# Nanobody design against ribosomal protein bS20

The target is small ribosomal subunit protein bS20 from Thermodesulfobacteriota.

Target sequence: MAYHKSALKRARQSKERRMRNMSSKSMAKTAVKAVVAAVEENKAPEAGEALKKAVSVLQKIAGKKVIHRKKASRKISRLTRRVNKLDSAKAAPAA

Starting nanobody, numbered sequentially along the chain: QVQLQESGGGLVQAGGSLRLSCAASGNDLEYTSTGWYRQAPGKEREFVAAIRFLEPPDYADSVKGRFTISRDNAKNTVYLQMNSLKPEDTAVYYCASSGGAYWGQGTQVTVSS

Here is the predicted structure of the unmutated complex.
Amino acid sequence: MAYHKSALKRARQSKERRMRNMSSKSMAKTAVKAVVAAVEENKAPEAGEALKKAVSVLQKIAGKKVIHRKKASRKISRLTRRVNKLDSAKAAPAA
Amino acid sequence: QVQLQESGGGLVQAGGSLRLSCAASGNDLEYTSTGWYRQAPGKEREFVAAIRFLEPPDYADSVKGRFTISRDNAKNTVYLQMNSLKPEDTAVYYCASSGGAYWGQGTQVTVSS
């Protein structure tokens, strides 16, 4: 009788997928925290740069199906609204 | 180093049109807010229009329907299309980005009657 090599292959591939997913989610969490921190410190240039990185990371991991695309889109939208609120200036700063 | 460079200003007759450009280097205008402001002689600088990431643009009431702000991400440039110009639109026009952290040098717009 032949061994079921396919079962061993599936187990290894499942472990490797879990490790990649955990690393990707950690990178996303770090990027999101950087946006939140810059927003809480009221640092508009830093918040914009952090948002650029967070959008890139969230879109990348959604493309790898680590998270659902709807989840990535909701996170991007919420972060974007927070960063855009930092620029509440319809009044110009003093010259 | 972030630099903003305005261009496109000039002299135009009332009812005419101009298109201003704000080209940026050192940052990415797509993910931050960029706005146009203007200052007429003897007056305070006032808000004209702003464009933000993933949200509709904002306009001052005095320019709604006449001015349109847009962004070309590939060129890292924000535009202000100004139609139906009035003498009251005469001012130095400035672009600013990242919540007012960076400003251009300004471009003069003069509208003659």

All structures and outcomes here are computed rather than measured, with each effect drawn from a comparison of predicted interfaces.

## Ser98→Ala

The binder's Ser98, in CDR3, rests against target Pro45. With alanine here, predicted binding is essentially unchanged, and the starting design remains the parent sequence. Ala98 keeps the proline contact, so the hydroxyl appears dispensable.

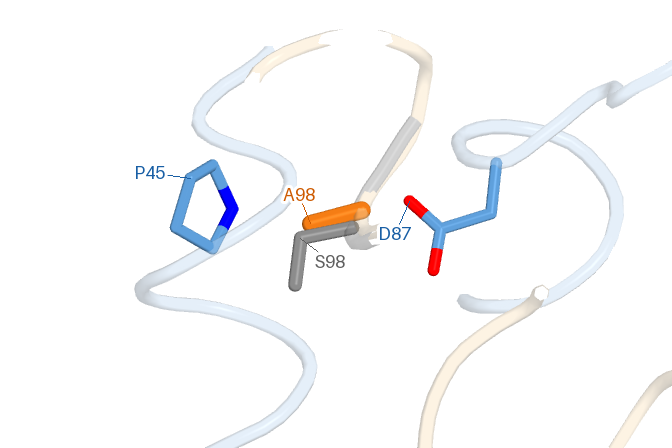
Ser98→Ala beside target Pro45 and Asp87, with the old side chain gray, the new one orange and target residues blue. The close-ups each come from a single predicted structure, whose polar contacts are dashed; the discussion ignores those that don't recur across predictions.

## Thr32→His

Thr32 in CDR1 has no consistent contact with the target. Predicted affinity rises with histidine, and this variant becomes the parent sequence. His32 lies against target Pro45, Gly48 and Glu49 and hydrogen-bonds to the glutamate. Its ring probably suits the shallow helix surface around the glycine while supplying a polar partner for the acid.

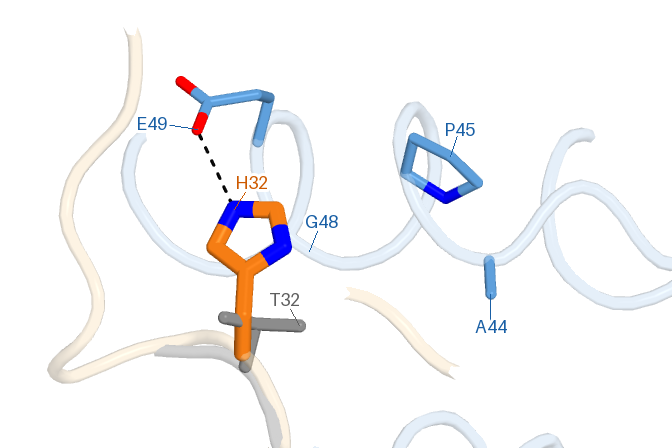
Thr32→His with target Ala44, Pro45, Gly48 and Glu49.

## Gly99→Leu + Tyr102→Phe

In CDR3, Gly99 grazes target Ala44, Asp87 and Ser88, while Tyr102 sits on target Pro45. Computed binding goes down, and both mutations are dropped. Phe102 retains the proline, and Leu99 reaches target Ala44, Leu86, Asp87 and Lys90. The added contacts do not explain the loss, which could reflect either reduced loop flexibility or the missing hydroxyl.

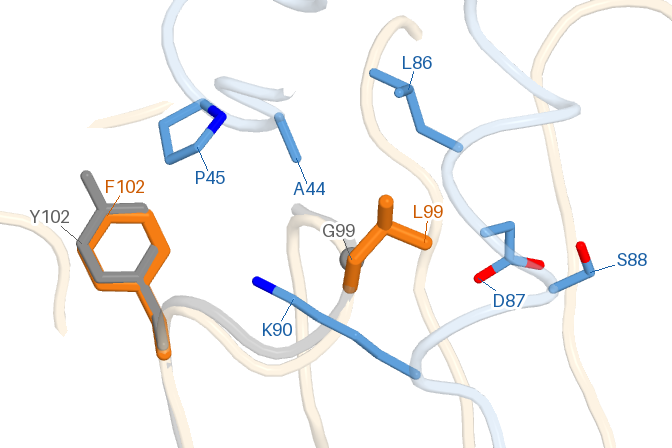
Gly99→Leu + Tyr102→Phe with target Ala44, Pro45, Leu86, Asp87, Ser88 and Lys90.

## His32→Thr + Phe53→Arg

His32 engages target Pro45, Gly48 and Glu49. Phe53 in CDR2 covers target Val55 and Thr80, and its backbone hydrogen-bonds to target Asn84. Predicted affinity holds about level, so the parent sequence stays.

Thr32 now hydrogen-bonds to target Asp87. Arg53 loses Val55 but keeps Thr80 and the backbone bond, and the binder's Tyr31 picks up target Leu51. The arginine and these adjustments may offset the loss of histidine.

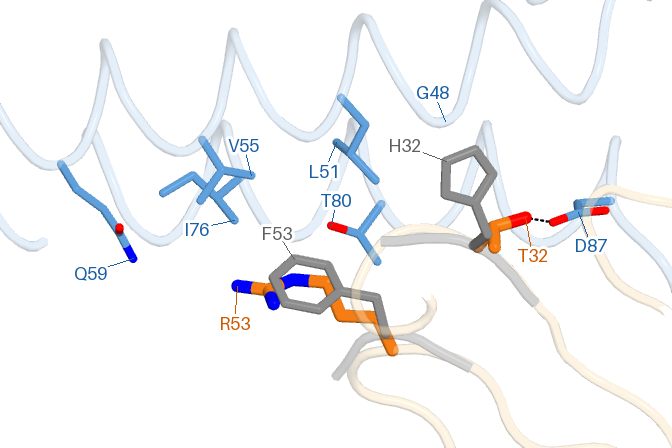
His32→Thr + Phe53→Arg with target Gly48, Leu51, Val55, Gln59, Ile76, Thr80 and Asp87.

## His32→Ser

Here the histidine that bonds to target Glu49 is replaced on its own. Predicted binding is weaker, and His32 is retained. Ser32 only brushes target Asp87 and seems too short to reach the helix surface at Pro45, Gly48 and Glu49.

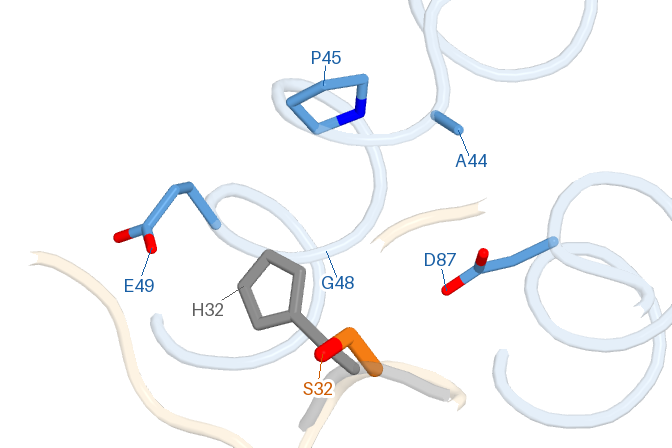
His32→Ser with target Ala44, Pro45, Gly48, Glu49 and Asp87.

## Ser98→Lys

Ser98 still lies against target Pro45. Lysine is predicted to diminish binding sharply and is discarded. The variant has no reliably modelled placement on the target. Since alanine is tolerated, this position may lack room for a long, charged side chain.

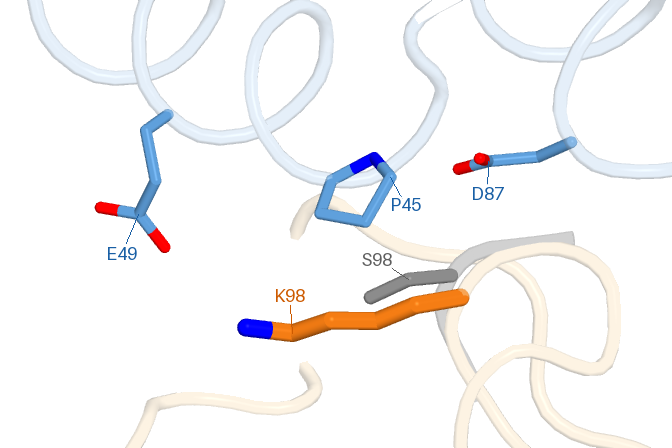
Ser98→Lys with target Pro45, Glu49 and Asp87.

## Ser33→Ala + Ala101→Phe

Ser33 in CDR1 touches and hydrogen-bonds to target Asp87, and Ala101 in CDR3 meets target Pro45. Predicted affinity increases, and both mutations enter the parent sequence. Ala33 has no lasting target contact, while Phe101 spreads over target Ala44 and Pro45. An aromatic ring plausibly suits that nonpolar patch, but this variant cannot apportion the gain between the mutations.

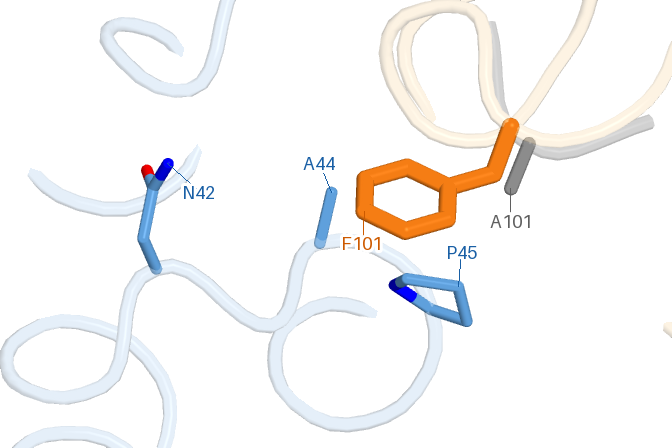
Ala101→Phe with target Asn42, Ala44 and Pro45.

## Asp28→Asn

Asp28 in CDR1 lies against target Lys52 and forms a salt bridge with it. Computed binding goes down steeply with asparagine, so aspartate stays. Asn28 makes only glancing contact with target Glu49 and Lys52. Because the two side chains are similar in size, the lost negative charge is the likely cause.

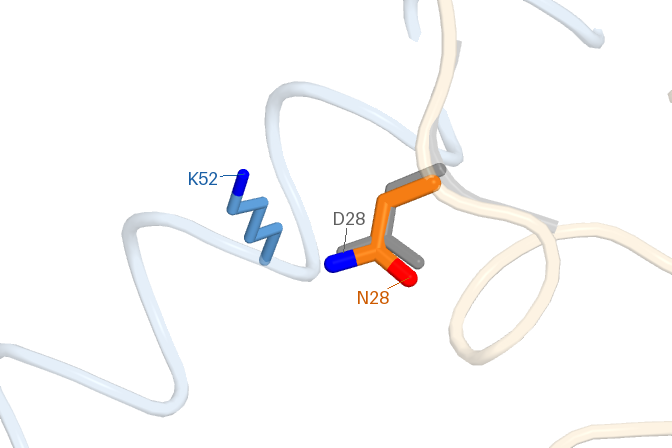
Asp28→Asn with target Lys52.

## Gly100→Tyr + Tyr102→Asp

Gly100 in CDR3 has no regular target partner, whereas Tyr102 leans on target Pro45. Predicted binding is much weaker, and neither mutation is kept. The binder shifts on the target, neither new residue holds a contact, and its Ser98 also leaves Pro45. Replacing a ring with a charge beside the proline may be responsible, although the mutations are not separated.

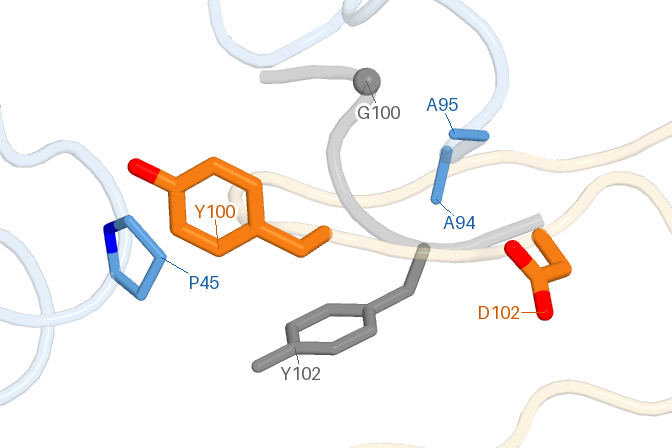
Gly100→Tyr + Tyr102→Asp with target Pro45, Ala94 and Ala95, the old binder overlaid on the new pose.

## Tyr31→Arg + Gly100→Asp

Tyr31 in CDR1 covers target Leu51, Lys52 and Val55, while Gly100 has no settled contact. Predicted affinity falls drastically, leaving the parent sequence in place. The modelled complex is too uncertain to assign new contacts. Arginine may be a poor match for the largely nonpolar patch beside a lysine, but Asp100 could also contribute.

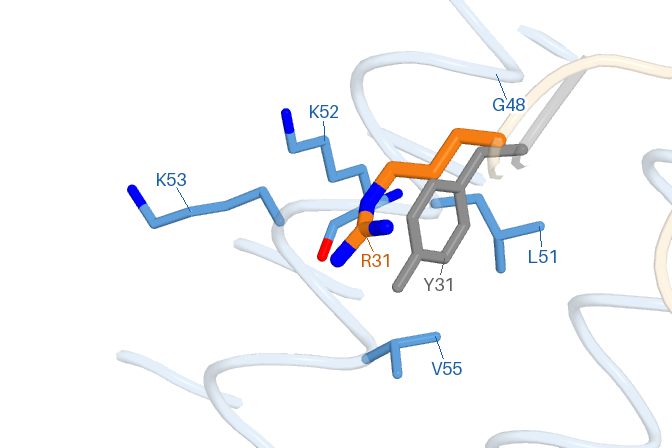
Tyr31→Arg with target Gly48, Leu51, Lys52, Lys53 and Val55, the variant overlaid on the earlier design's pose.

## Tyr31→Leu

This variant changes only the tyrosine lying across target Leu51, Lys52 and Val55. Predicted affinity decreases greatly, and Tyr31 stays. Again no dependable binding arrangement emerges. Hydrophobicity alone appears insufficient, suggesting that the site needs tyrosine's reach, flat ring or hydroxyl.

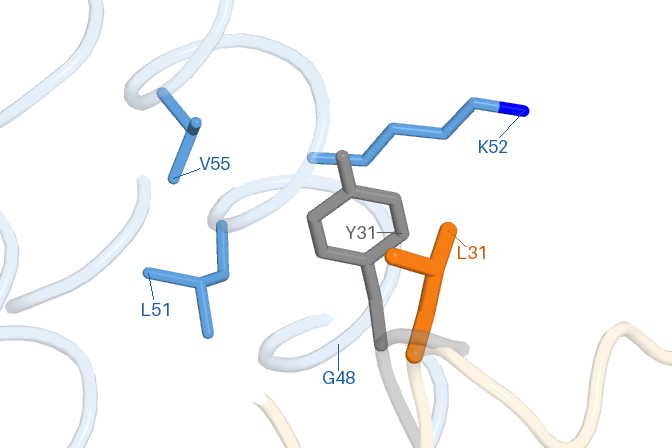
Tyr31→Leu with target Gly48, Leu51, Lys52 and Val55.

## Leu54→Trp

Leu54 in CDR2 skims target Ile76 and Thr80. Tryptophan is predicted to diminish binding and is not adopted. Trp54 only grazes Thr80, so its bulk adds no packing.

In the binder's framework, Tyr37 gains contacts with target Ala89 and Pro93 and Phe47 with target Lys90, while Trp103 loses target Ala92. These changes offer no clear explanation for the decline.

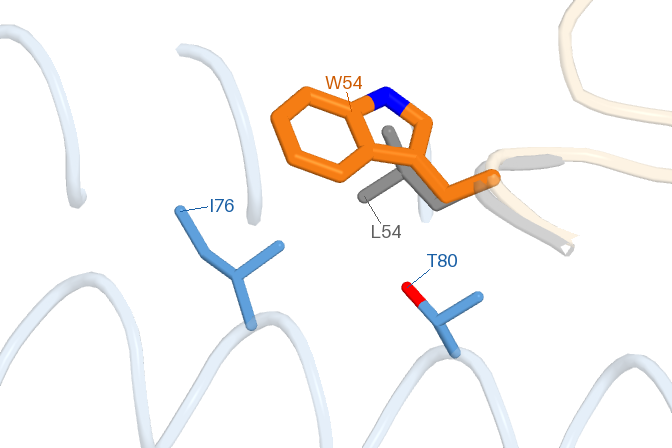
Leu54→Trp with target Ile76 and Thr80.

## Asn27→Arg + Phe101→Arg

Asn27 in CDR1 lightly touches target Glu49, and Phe101 covers target Ala44 and Pro45. Computed binding goes down, and the pair is set aside.

Arg27 forms a salt bridge with Glu49, but the binder's Asp28 no longer packs against target Lys52. Arg101 keeps Pro45 and loses Ala44, and the framework contacts rearrange as with Trp54. The lost packing may outweigh the new bridge, though neither mutation can be singled out.

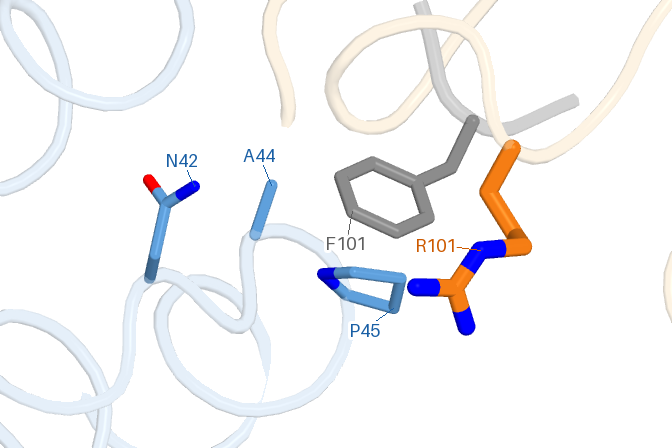
Phe101→Arg with target Asn42, Ala44 and Pro45.

## Gly100→Trp

Gly100 has no side chain and no persistent target contact. Tryptophan is predicted to boost binding, and the variant becomes the parent sequence. Trp100 rests on target Asp87 and Ala89, in the loop following the last helix, where its broad ring probably covers unused surface. Bulk is therefore tolerated here, which points toward Asp102 as the problem in the earlier Tyr100 variant.

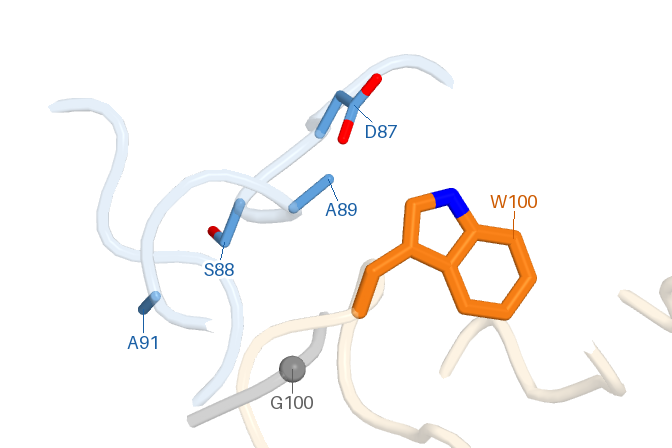
Gly100→Trp with target Asp87, Ser88, Ala89 and Ala91.

## Phe101→Tyr

In the current parent sequence, Phe101 contacts target Pro45 and Ser88. Predicted binding is about the same with tyrosine, so phenylalanine remains. Tyr101 touches the same residues, suggesting that the ring provides the packing and the hydroxyl adds little.

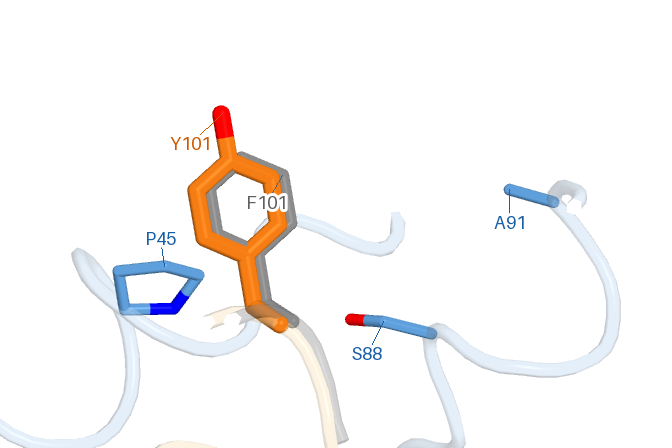
Phe101→Tyr with target Pro45, Ser88 and Ala91.

## Phe53→Asp

Phe53 lies over target Val55 and Thr80, with its backbone bonded to target Asn84. Predicted affinity falls steeply, and the mutation is rejected. No trustworthy pose is obtained. A short, negative side chain probably cannot cover this surface, whereas phenylalanine and the arginine tolerated earlier both offer substantial carbon surface for packing.

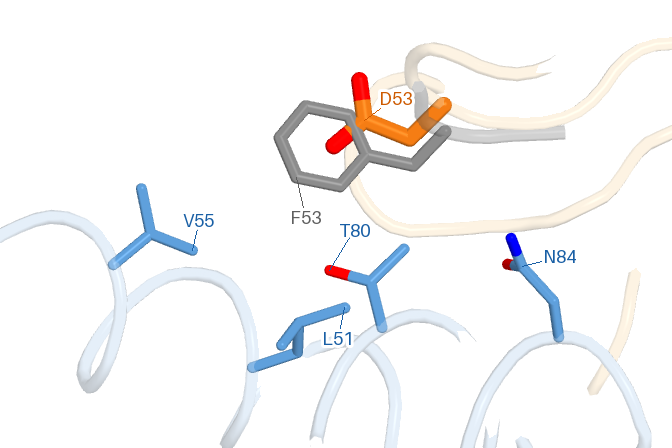
Phe53→Asp with target Leu51, Val55, Thr80 and Asn84, the variant overlaid on the earlier design's pose.

## Ala33→Arg

Ala33 makes no sustained contact with the target. With arginine, predicted binding is far weaker, so alanine is kept. Arg33 just grazes target Asn84 and Ser88. The binder's Asn27 gains packing on target Glu49, but Asp28, His32 and Ser98 lose theirs on target Lys52, Glu49 and Pro45, respectively. The long side chain may be wedging the interface apart.

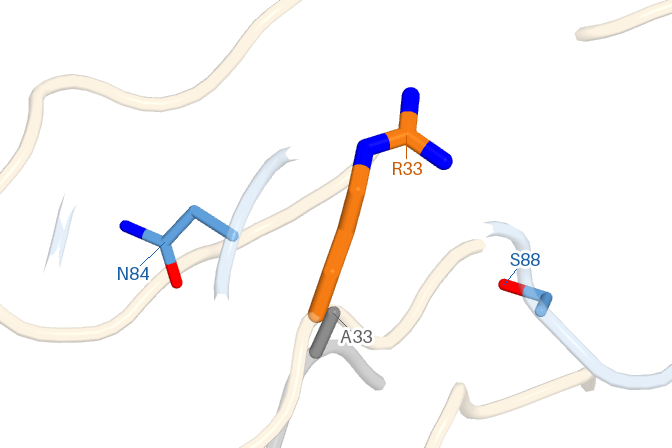
Ala33→Arg with target Asn84 and Ser88.

## Ala33→Ser

This mutation returns the non-contacting Ala33 to its starting identity. Predicted affinity decreases, and Ala33 stays. Ser33 regains its hydrogen bond to target Asp87, while the binder's Trp103 loses target Pro93. The bond may not repay the cost of removing water from the hydroxyl and the acid. Alanine is thus favored in its own right, at least alongside Trp100.

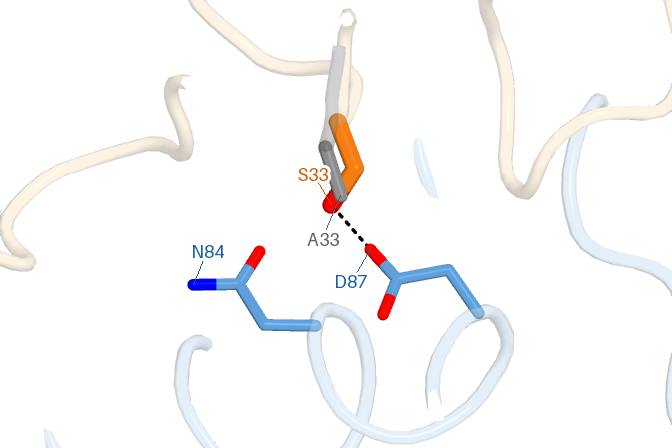
Ala33→Ser with target Asn84 and Asp87.

## Final design

The best design overall carries Thr32→His + Ser33→Ala + Gly100→Trp + Ala101→Phe. Its predicted binding is much stronger than the starting nanobody's, and its interface is modelled with confidence.

Final sequence: QVQLQESGGGLVQAGGSLRLSCAASGNDLEYHATGWYRQAPGKEREFVAAIRFLEPPDYADSVKGRFTISRDNAKNTVYLQMNSLKPEDTAVYYCASSGWFYWGQGTQVTVSS

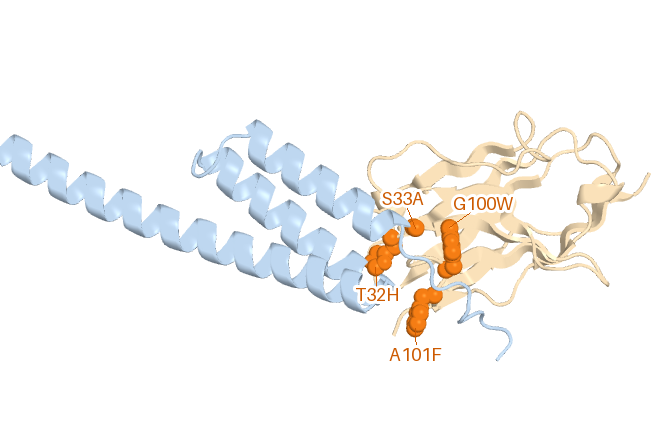
The final complex, with the target pale blue, the binder pale orange and side chains that differ from the start as orange spheres.

## What the target wants from a binder

Along the target helix from Pro45 to Val55, the predictions favor a closely matched CDR1: negative Asp28 opposite target Lys52, Tyr31 across Lys52 and Val55, and His32 bonded to Glu49. In CDR2 they favor a large side chain at position 53, such as phenylalanine over target Val55 and Thr80. The binder's Arg52 and Glu55 also hydrogen-bond to target Asn84, but their importance is untested.

In CDR3 the predictions favor Trp100 on target Asp87 and Ala89, with aromatic rings at positions 101 and 102 against target Pro45. Binder positions 33 and 98 do best small, with alanine at 33 and serine or alanine at 98. Gly99, whose backbone bonds to that of target Ser88, is also retained.

The predictions disfavor neutralizing Asp28, replacing Tyr31, putting aspartate at 53 or tryptophan at 54, and placing long, charged residues at 33 or 98. An extra hydrogen bond or salt bridge does not ensure stronger predicted binding, especially when packing is lost elsewhere.